User: The target is ribosomal RNA small subunit methyltransferase E from Bacteroidota: MQLFFLPHLNPEAIQAQKIEFTFDENESRHIAKSMRLKPGDVLNITDGAGFLYKGVIEEADQRQTRVWISEPHADKRLLTNKLHIAIAPTKNPDRIEWFVEKATEMGVDEISLLSCEHSERSRLKTERLERIAIAALKQSGRSRLPLLHETVDFERFLQQKYAGEKYIAWCETDVEEHLLHKIKKGTDVIVLIGPEGDFSKEEADAAIAAGYQPVSLGRFTLRTETAGLTACMLFHQANLE

The starting minibinder, 79 residues long, is: SKMTKEEIKKKNEELIKEYKALLEELIKLLKMKARLVKQLKEKIKNGEDTELVKSLIRWAEYKMRSAQIKMEAAANDIQ

Backbone model:
């Protein structure tokens, strides 16, 4: 069964009373013609905010497919603690796009884009990154879409309060603790990932002064997008049951 | 990417409209969360199952965080 993404559903309202929904023409044609679904067939639906729903086809029409939406339930597979990756954009946008796709698949709650001293100045279009995240959510069957932030200056980002565990991945030779050994199960985590030229010493010192702990991701320098995904994997590894 | 004075004014008006709509949504979500927190306390007191109410609170918090992020983006774009 394919997962459909309908972000405007209200699970409390639907718990009280099922609703009828009409898909747009593109989705309607996909359901009726490509998937060849029929009245009575069931769809899996998410709102992208952690709920799943049952959709029952009332009419499969290439222009106006109608479904009844009912039975909201929370996705119990989701962790309650949160991962936030704040990452410098890459020169080649394909790399940051790959990160968003794979981090969505693996599970991430927020993604911030950092403008650092050594990072590229061009703005990434968050609309495209959001479309990539939605596609990854639908393919992976996840029910919570990462929240994407607009690009923010590194220093301004550090002024934001964060109550969870705060880490900065930095390649300086004096950084001895690996992130693997620092992440605690069940806590909120934010990890700062630098550009290809790494964080400057001034940036790292500012982050440390703001309460970020410097950590290593290994003995070898990783590309920015690889470092970001490594942090995601380590978070999930620490939260294994 | 040079905008005229009139284009800037029109864009600012659209951003202000978006900000106000997001604020109204945030207020509705705050009211929903407050009601759900009260229900959660009552269910705890009565020994009732709390999992749905907890899940709805987390859903509301997600939607509130989403609205806040969009409000910040709109506010930052106003010239």
């Amino acid at each position: 069964m394919q997962l459909f993404f309908l972000p405007h559903l209200n699970p409390e309202a639907i718990q009280a009373q099922k609703i009828e929904f009409t898909f747009d023409e593109n989705e309607s044609r996909h359901i009726a013609k490509s998937m060849r679904l029929k009245p009575g067939d069931v769809l899996n639906i998410t709102d992208g905010a952690g709920f799943l729903y049952k959709g029952v086809i009332e009419e499969a029409d290439q222009r106006q497919t109608r479904v009844w939406i009912s039975e909201p339930h929370a996705d119990k597979r989701l962790l309650t603690n949160k991962l936030h990756i704040a990452i410098a954009p890459t020169k080649n946008p394909d790399r940051i796009e790959w990160f968003v796709e794979k981090a969505t698949e693996m599970g991430v709650d927020e993604i911030s884009l950092l403008s650092c001293e050594h990072s590229e100045r061009s703005r990434l279009k968050t609309e495209r990154l959001e479309r990539i995240a939605i596609a990854a959510l639908k393919q992976s069957g996840r029910s919570r879409l990462p929240l994407l932030h607009e690009t923010v200056d590194f220093e301004r980002f550090l002024q934001q309060k964060y109550a969870g565990e705060k880490y900065i991945a930095w390649c300086e030779t004096d950084v001895e603790e690996h992130l693997l050994h620092k992440i605690k199960k069940g806590t909120d985590v934010i990890v700062l990932i630098g550009p290809e030229g790494d964080f400057s010493k001034e940036e790292a010192d500012a982050a440390i002064a703001a309460g970020y702990q410097p950590v290593s991701l290994g003995r070898f320098t990783l590309r920015t997008e690889t470092a970001g995904l490594t942090a995601c994997m380590l978070f999930h590894q620490a939260n294994l049951e | 990417s040079k905008m005229t004075k009139e284009e800037i004014k029109k864009k600012n008006e659209e951003l202000i409209k978006e900000y106000k709509a997001l604020l109204e949504e945030l207020i509705k979500l705050l009211k929903m969360k407050a009601r759900l927190v009260k229900q959660l306390k009552e269910k705890i007191k009565n020994g009732e199952d709390t999992e749905l109410v907890k899940s709805l609170i987390r859903w509301a918090e997600y939607k509130m965080r989403s609205a806040q992020i969009k409000m910040e983006a709109a506010a930052n774009d106003i010239q």

Where does it sit?

Expert: Its second helix lies along a site made mostly of target loops, including D47 to F51 and R144 to E150, while its first helix reaches target E12. Every structure and binding effect here is a computed prediction, not a measurement.

User: The first round makes R35A and R65E. Binder R35 forms a salt bridge with target E12, while R65 forms one with E110 and rests against L147. Is the variant predicted to bind weaker or stronger?

Expert: Much weaker, most likely, with no reliable binding arrangement predicted. Both positive charges go, and a glutamate would face the acidic E110, though the two effects cannot be separated.

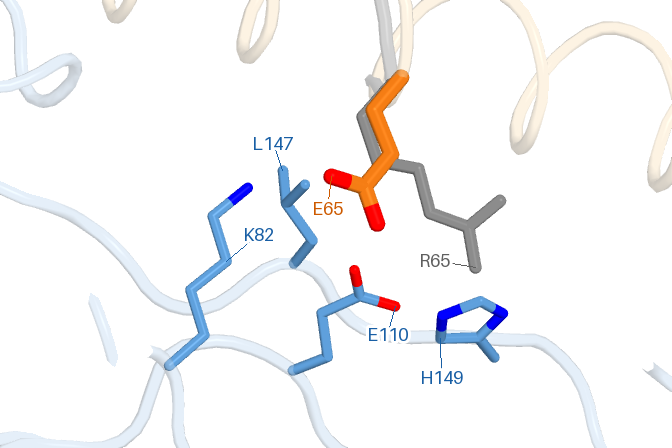
R65E overlaid on the earlier pose near E110 and L147, with the old side chain gray, the new one orange and target residues blue. Here and below, any dashes link polar atoms that lie close in one sampled model; the discussion ignores those that don't recur across predictions.

User: Categorise S55G, L56Y, N76M and D77N together. S55 touches target F51, and L56 lies against P11, E12 and F51. N76 has no steady partner, and D77 grazes R123.

Expert: Strongly affinity-reducing in the prediction, with no convincing placement. Glycine may loosen the helix and tyrosine may crowd the leucine's space, but neither is tested alone.

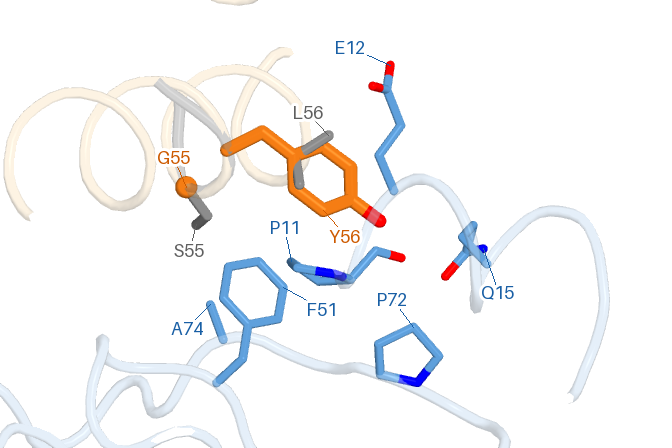
L56Y and S55G overlaid on the earlier pose near P11, E12 and F51.

User: Is S55I with Y62N an upgrade? S55 contacts target F51. Y62 hydrogen-bonds to the backbone of G48 and L145 and nestles against G48, A49, R144 and L147.

Expert: No, a large predicted downgrade, leaving the binder's position uncertain. Asparagine is probably too short to bridge both loops as tyrosine does, although I55 may contribute.

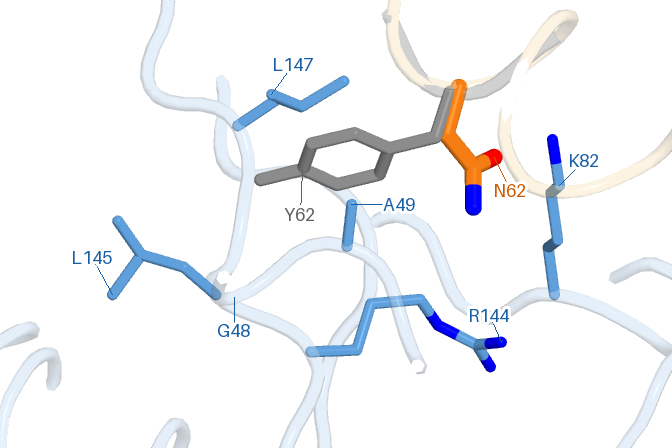
Y62N overlaid on the earlier pose near G48, L145 and L147.

User: Is R65Y, replacing the arginine that meets target E110 and L147, favourable?

Expert: No, it is predicted to be highly unfavourable, with no dependable pose. This lone substitution shows that position 65 matters. Tyrosine could cover a leucine, but presumably cannot make up for the lost charge pairing with E110.

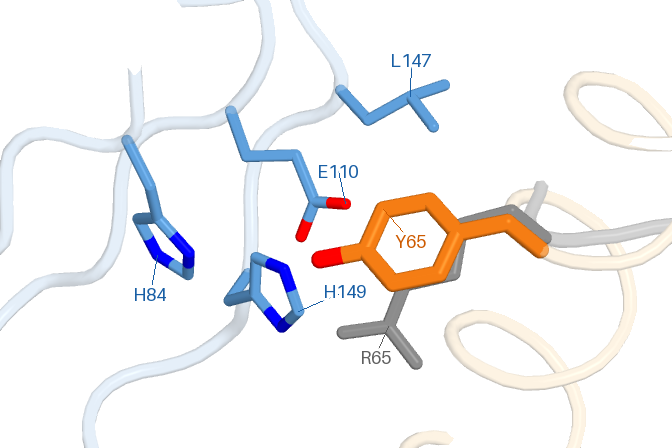
R65Y overlaid on the earlier pose near E110, L147 and H149.

User: Are K28S, K31A, R58E and A74V expected to weaken or strengthen binding? Only R58 has a steady target contact, with T80.

Expert: They are predicted to weaken it greatly, and no clear pose emerges. The set makes the binder considerably less positive, which may matter, but one lost contact explains little.

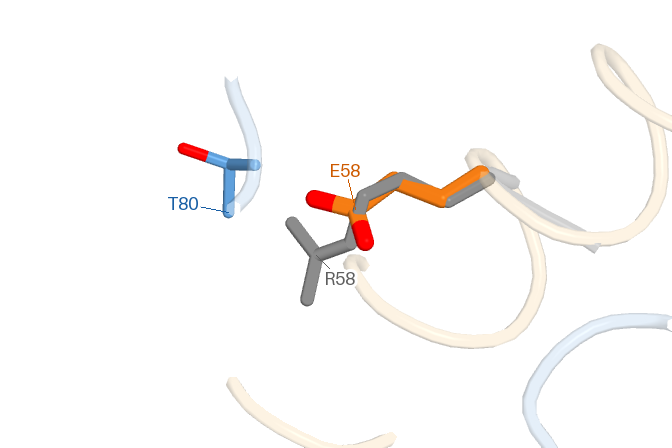
R58E overlaid on the earlier pose beside T80.

User: How would you categorise W59Y with R65K? W59 sits against target N10, P11, A49 and F51 and hydrogen-bonds to D47. R65 pairs with E110 and touches L147.

Expert: As sharply affinity-reducing in the prediction, with the model unable to place the binder reliably. Both swaps look conservative, yet tyrosine covers less surface than tryptophan, and lysine lacks arginine's reach and forked hydrogen-bonding tip. Either could be responsible.

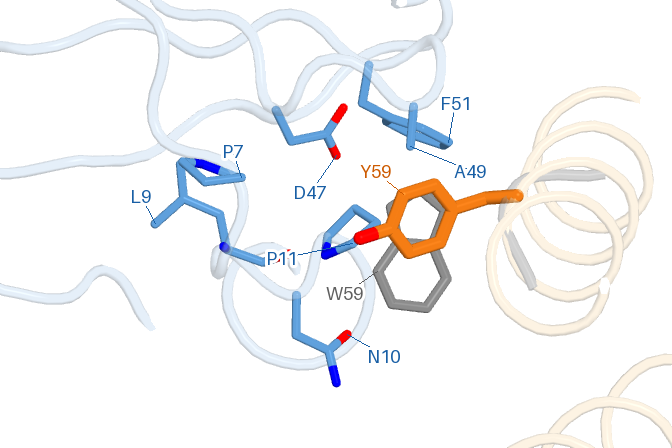
W59Y overlaid on the earlier pose near P11, D47 and F51.

User: K45, in the first helix, has no steady target contact. Is K45D an upgrade?

Expert: No, more of a predicted sidegrade. D45 finds no partner either, which may be why the charge reversal is tolerated. The starting sequence remains the working design.

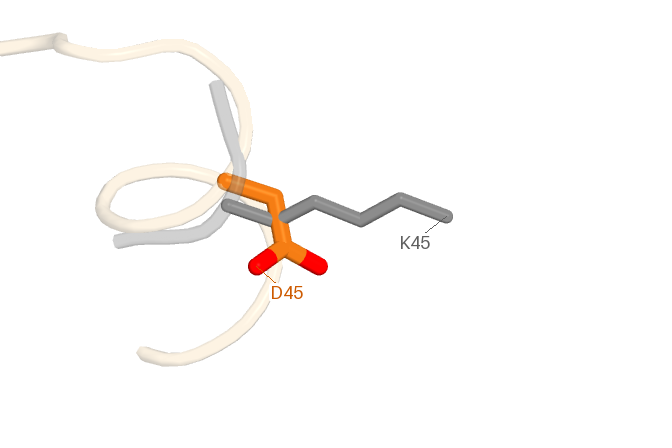
K45D, with no target residue close enough to draw.

User: Is the combination R58K, Y62V, I69L and A73G favourable? R58 touches target T80, Y62 bridges the G48 and L145 loops, I69 lies on L147 and H149, and A73 meets E150.

Expert: No, it is expected to be very unfavourable, with no trustworthy pose. Valine lacks tyrosine's ring and hydroxyl, and glycine tends to destabilise helices, but four interface positions change at once.

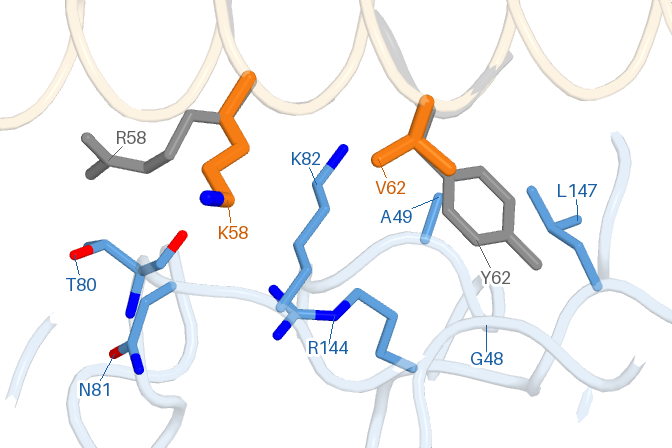
Y62V and R58K overlaid on the earlier pose near G48, T80 and L147.

User: Is the K11Q variant expected to bind weaker or stronger? Binder K11, in the first helix, makes no lasting contact with the target.

Expert: Stronger, as modelled, and this becomes the working design. Q11 makes no lasting contact either, so the interface does not explain the gain.

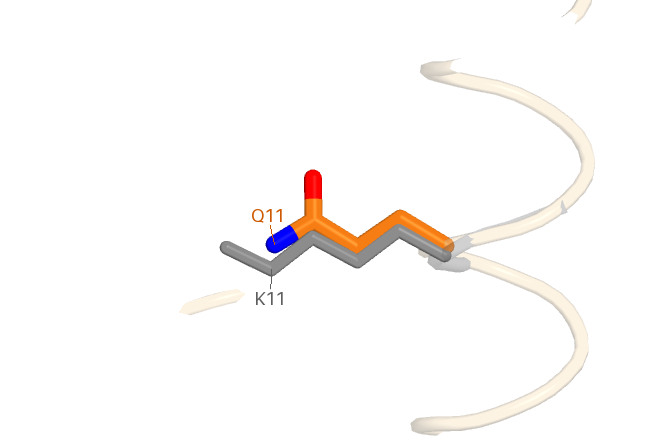
K11Q, with no target residue near enough to show.

User: Categorise K28A with S55D. K28 has no steady partner, and S55 rests on target F51.

Expert: Affinity-enhancing in the model, so both are carried forward. D55 still touches F51, adds A74 and forms a salt bridge with K76, while binder L52 loses its contact with F51. The new charge pair is a plausible cause, though K28A may help.

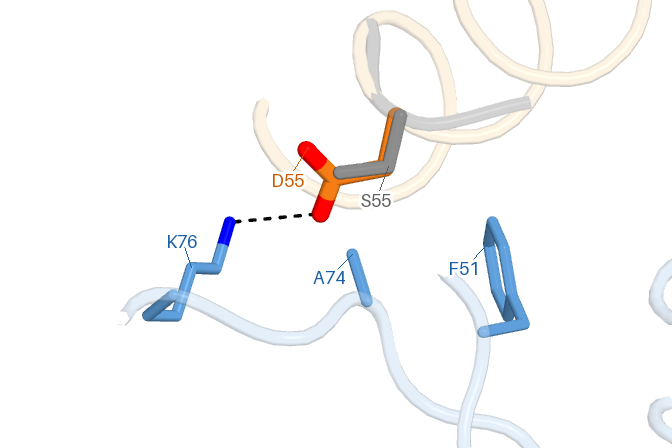
S55D with target F51, A74 and K76.

User: Is R65Q with A73E an upgrade? R65 still holds target E110 and L147, and A73 lies against E150.

Expert: No, a steep predicted downgrade without a settled pose. Glutamine cannot form the salt bridge, and E73 would put one acid beside another. Both could hurt.

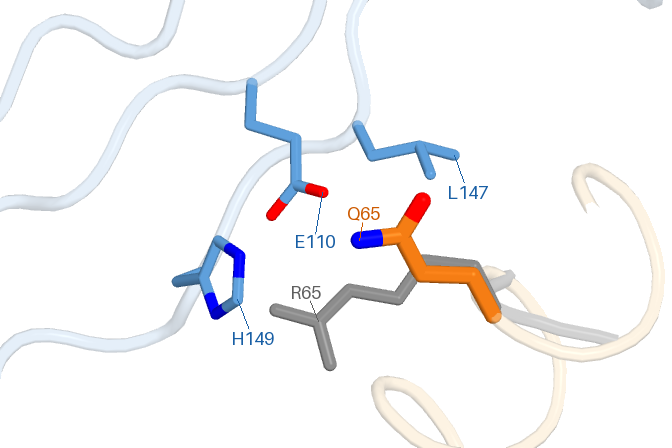
R65Q overlaid on the earlier pose near E110, L147 and H149.

User: R58 now only brushes target T80. Is R58N favourable?

Expert: No, markedly unfavourable by prediction. N58 has no steady target contact, but losing so faint a touch hardly explains the drop. Asparagine's poor fit to helices might play a part.

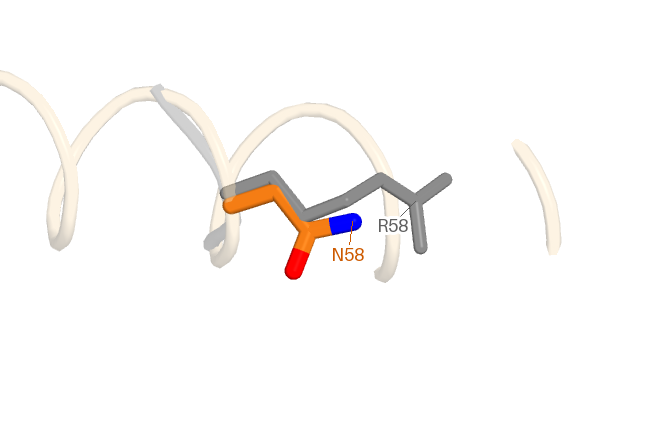
R58N, with the old binder overlaid on the new pose and no target residue close enough to draw.

User: Are K2P, K31A, T50A and L52W predicted to give weaker or stronger binding? L52 now touches target Q15, and the other three have no regular partners.

Expert: Stronger, by prediction, and all four join the working design. W52 keeps Q15 and extends to F51 and P72, while binder L56 loses contact with F51. The other three still lack partners. The broad ring probably fills a patch that leucine leaves uncovered, though its effect is not isolated.

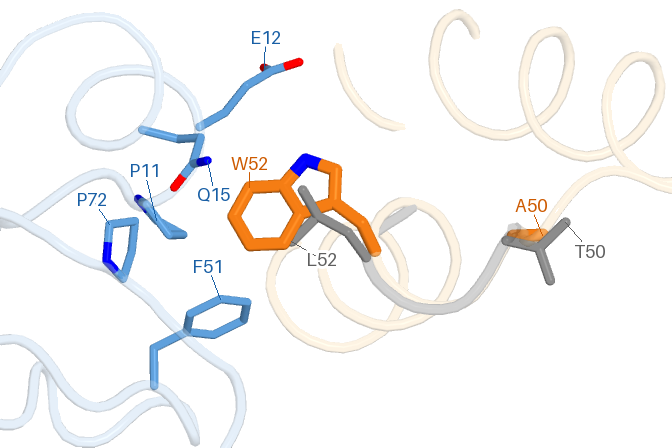
L52W and T50A with target Q15, F51 and P72.

User: Categorise Y62W with K63Q. Y62 hydrogen-bonds to the target backbone at G48 and L145 and packs between those loops, and K63 bonds to the backbone of P7.

Expert: Affinity-neutral, as modelled, so neither is kept. Those hydrogen bonds disappear. W62 retains A49, R144 and L147 and adds K82 and D109, while Q63 leans on A49. The extra packing may offset the lost bonds.

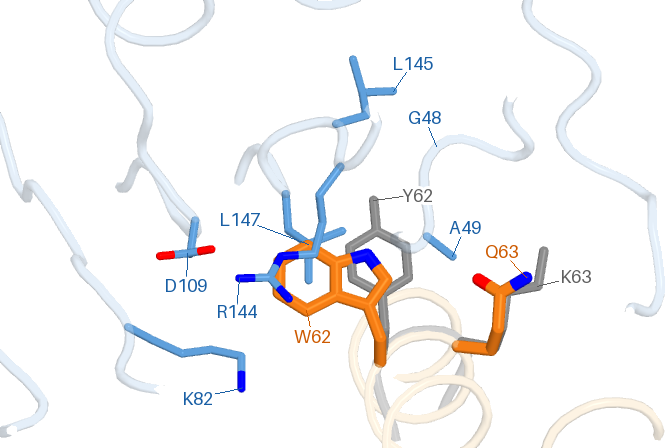
Y62W and K63Q with target A49, K82, D109 and L147.

User: Are M32F, R35M, D55S and S66D an upgrade? M32 touches target E12, and R35 pairs with it. D55 pairs with K76 and touches F51 and A74, while S66 skims L147.

Expert: No, a severe predicted downgrade with no credible placement. Two salt-bridging side chains are removed and an acid lands near a hydrophobic leucine, any of which could contribute.

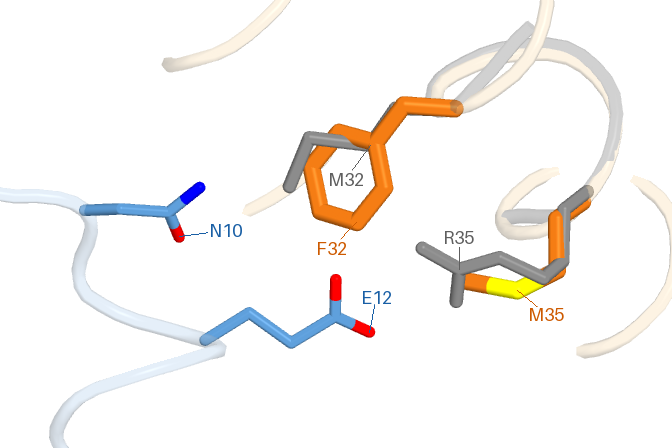
M32F and R35M overlaid on the earlier pose near N10 and E12.

User: Is the set L56G, K63G, R65Y and A73L favourable? L56 covers target P11 and E12, K63 bonds to P7, R65 engages E110 and L147, and A73 touches E150.

Expert: No, it is predicted to be deeply unfavourable, and the pose is unresolved. R65Y was already damaging alone, and two glycines probably cost both contacts and helix stability.

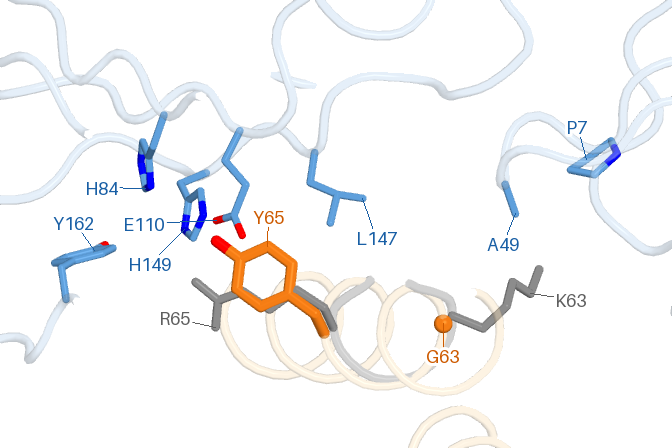
R65Y and K63G overlaid on the earlier pose near P7, E110 and L147.

User: Which design is best overall?

Expert: The one carrying K2P, K11Q, K28A, K31A, T50A, L52W and S55D, which has a confidently modelled interface and is predicted to bind far better than the start: SPMTKEEIKKQNEELIKEYKALLEELIALLAMKARLVKQLKEKIKNGEDAEWVKDLIRWAEYKMRSAQIKMEAAANDIQ

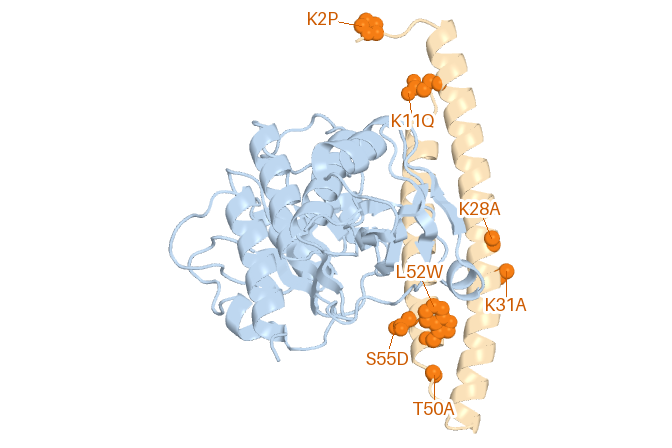
The whole final complex, with the target pale blue, the binder pale orange and side chains that differ from the start as orange spheres.

User: What does this target want from a binder?

Expert: The predictions favour aromatic packing flanked by complementary charges. Binder W59 covers target P11, A49 and F51 and bonds to D47, and W52 extends that cover to Q15 and P72. Position 62 seems to need a large ring, either tyrosine or, alongside Q63, tryptophan. L56 and I69 supply hydrophobic contact with P11 and L147, and a small A73 fits beside E150.

Among the charges, the best evidence is for R65 opposite target E110, since every variant replacing it fares far worse. The favoured design also pairs R35 with E12, D55 with K76 and D77 with R123, although D77 lies near the like-charged E150. R58 is worth keeping despite its faint contact.

The predictions argue against removing these charge pairs, putting acids opposite E110 or E150, shrinking the central rings or adding glycine to the binding helix, though most of that evidence comes from combined substitutions.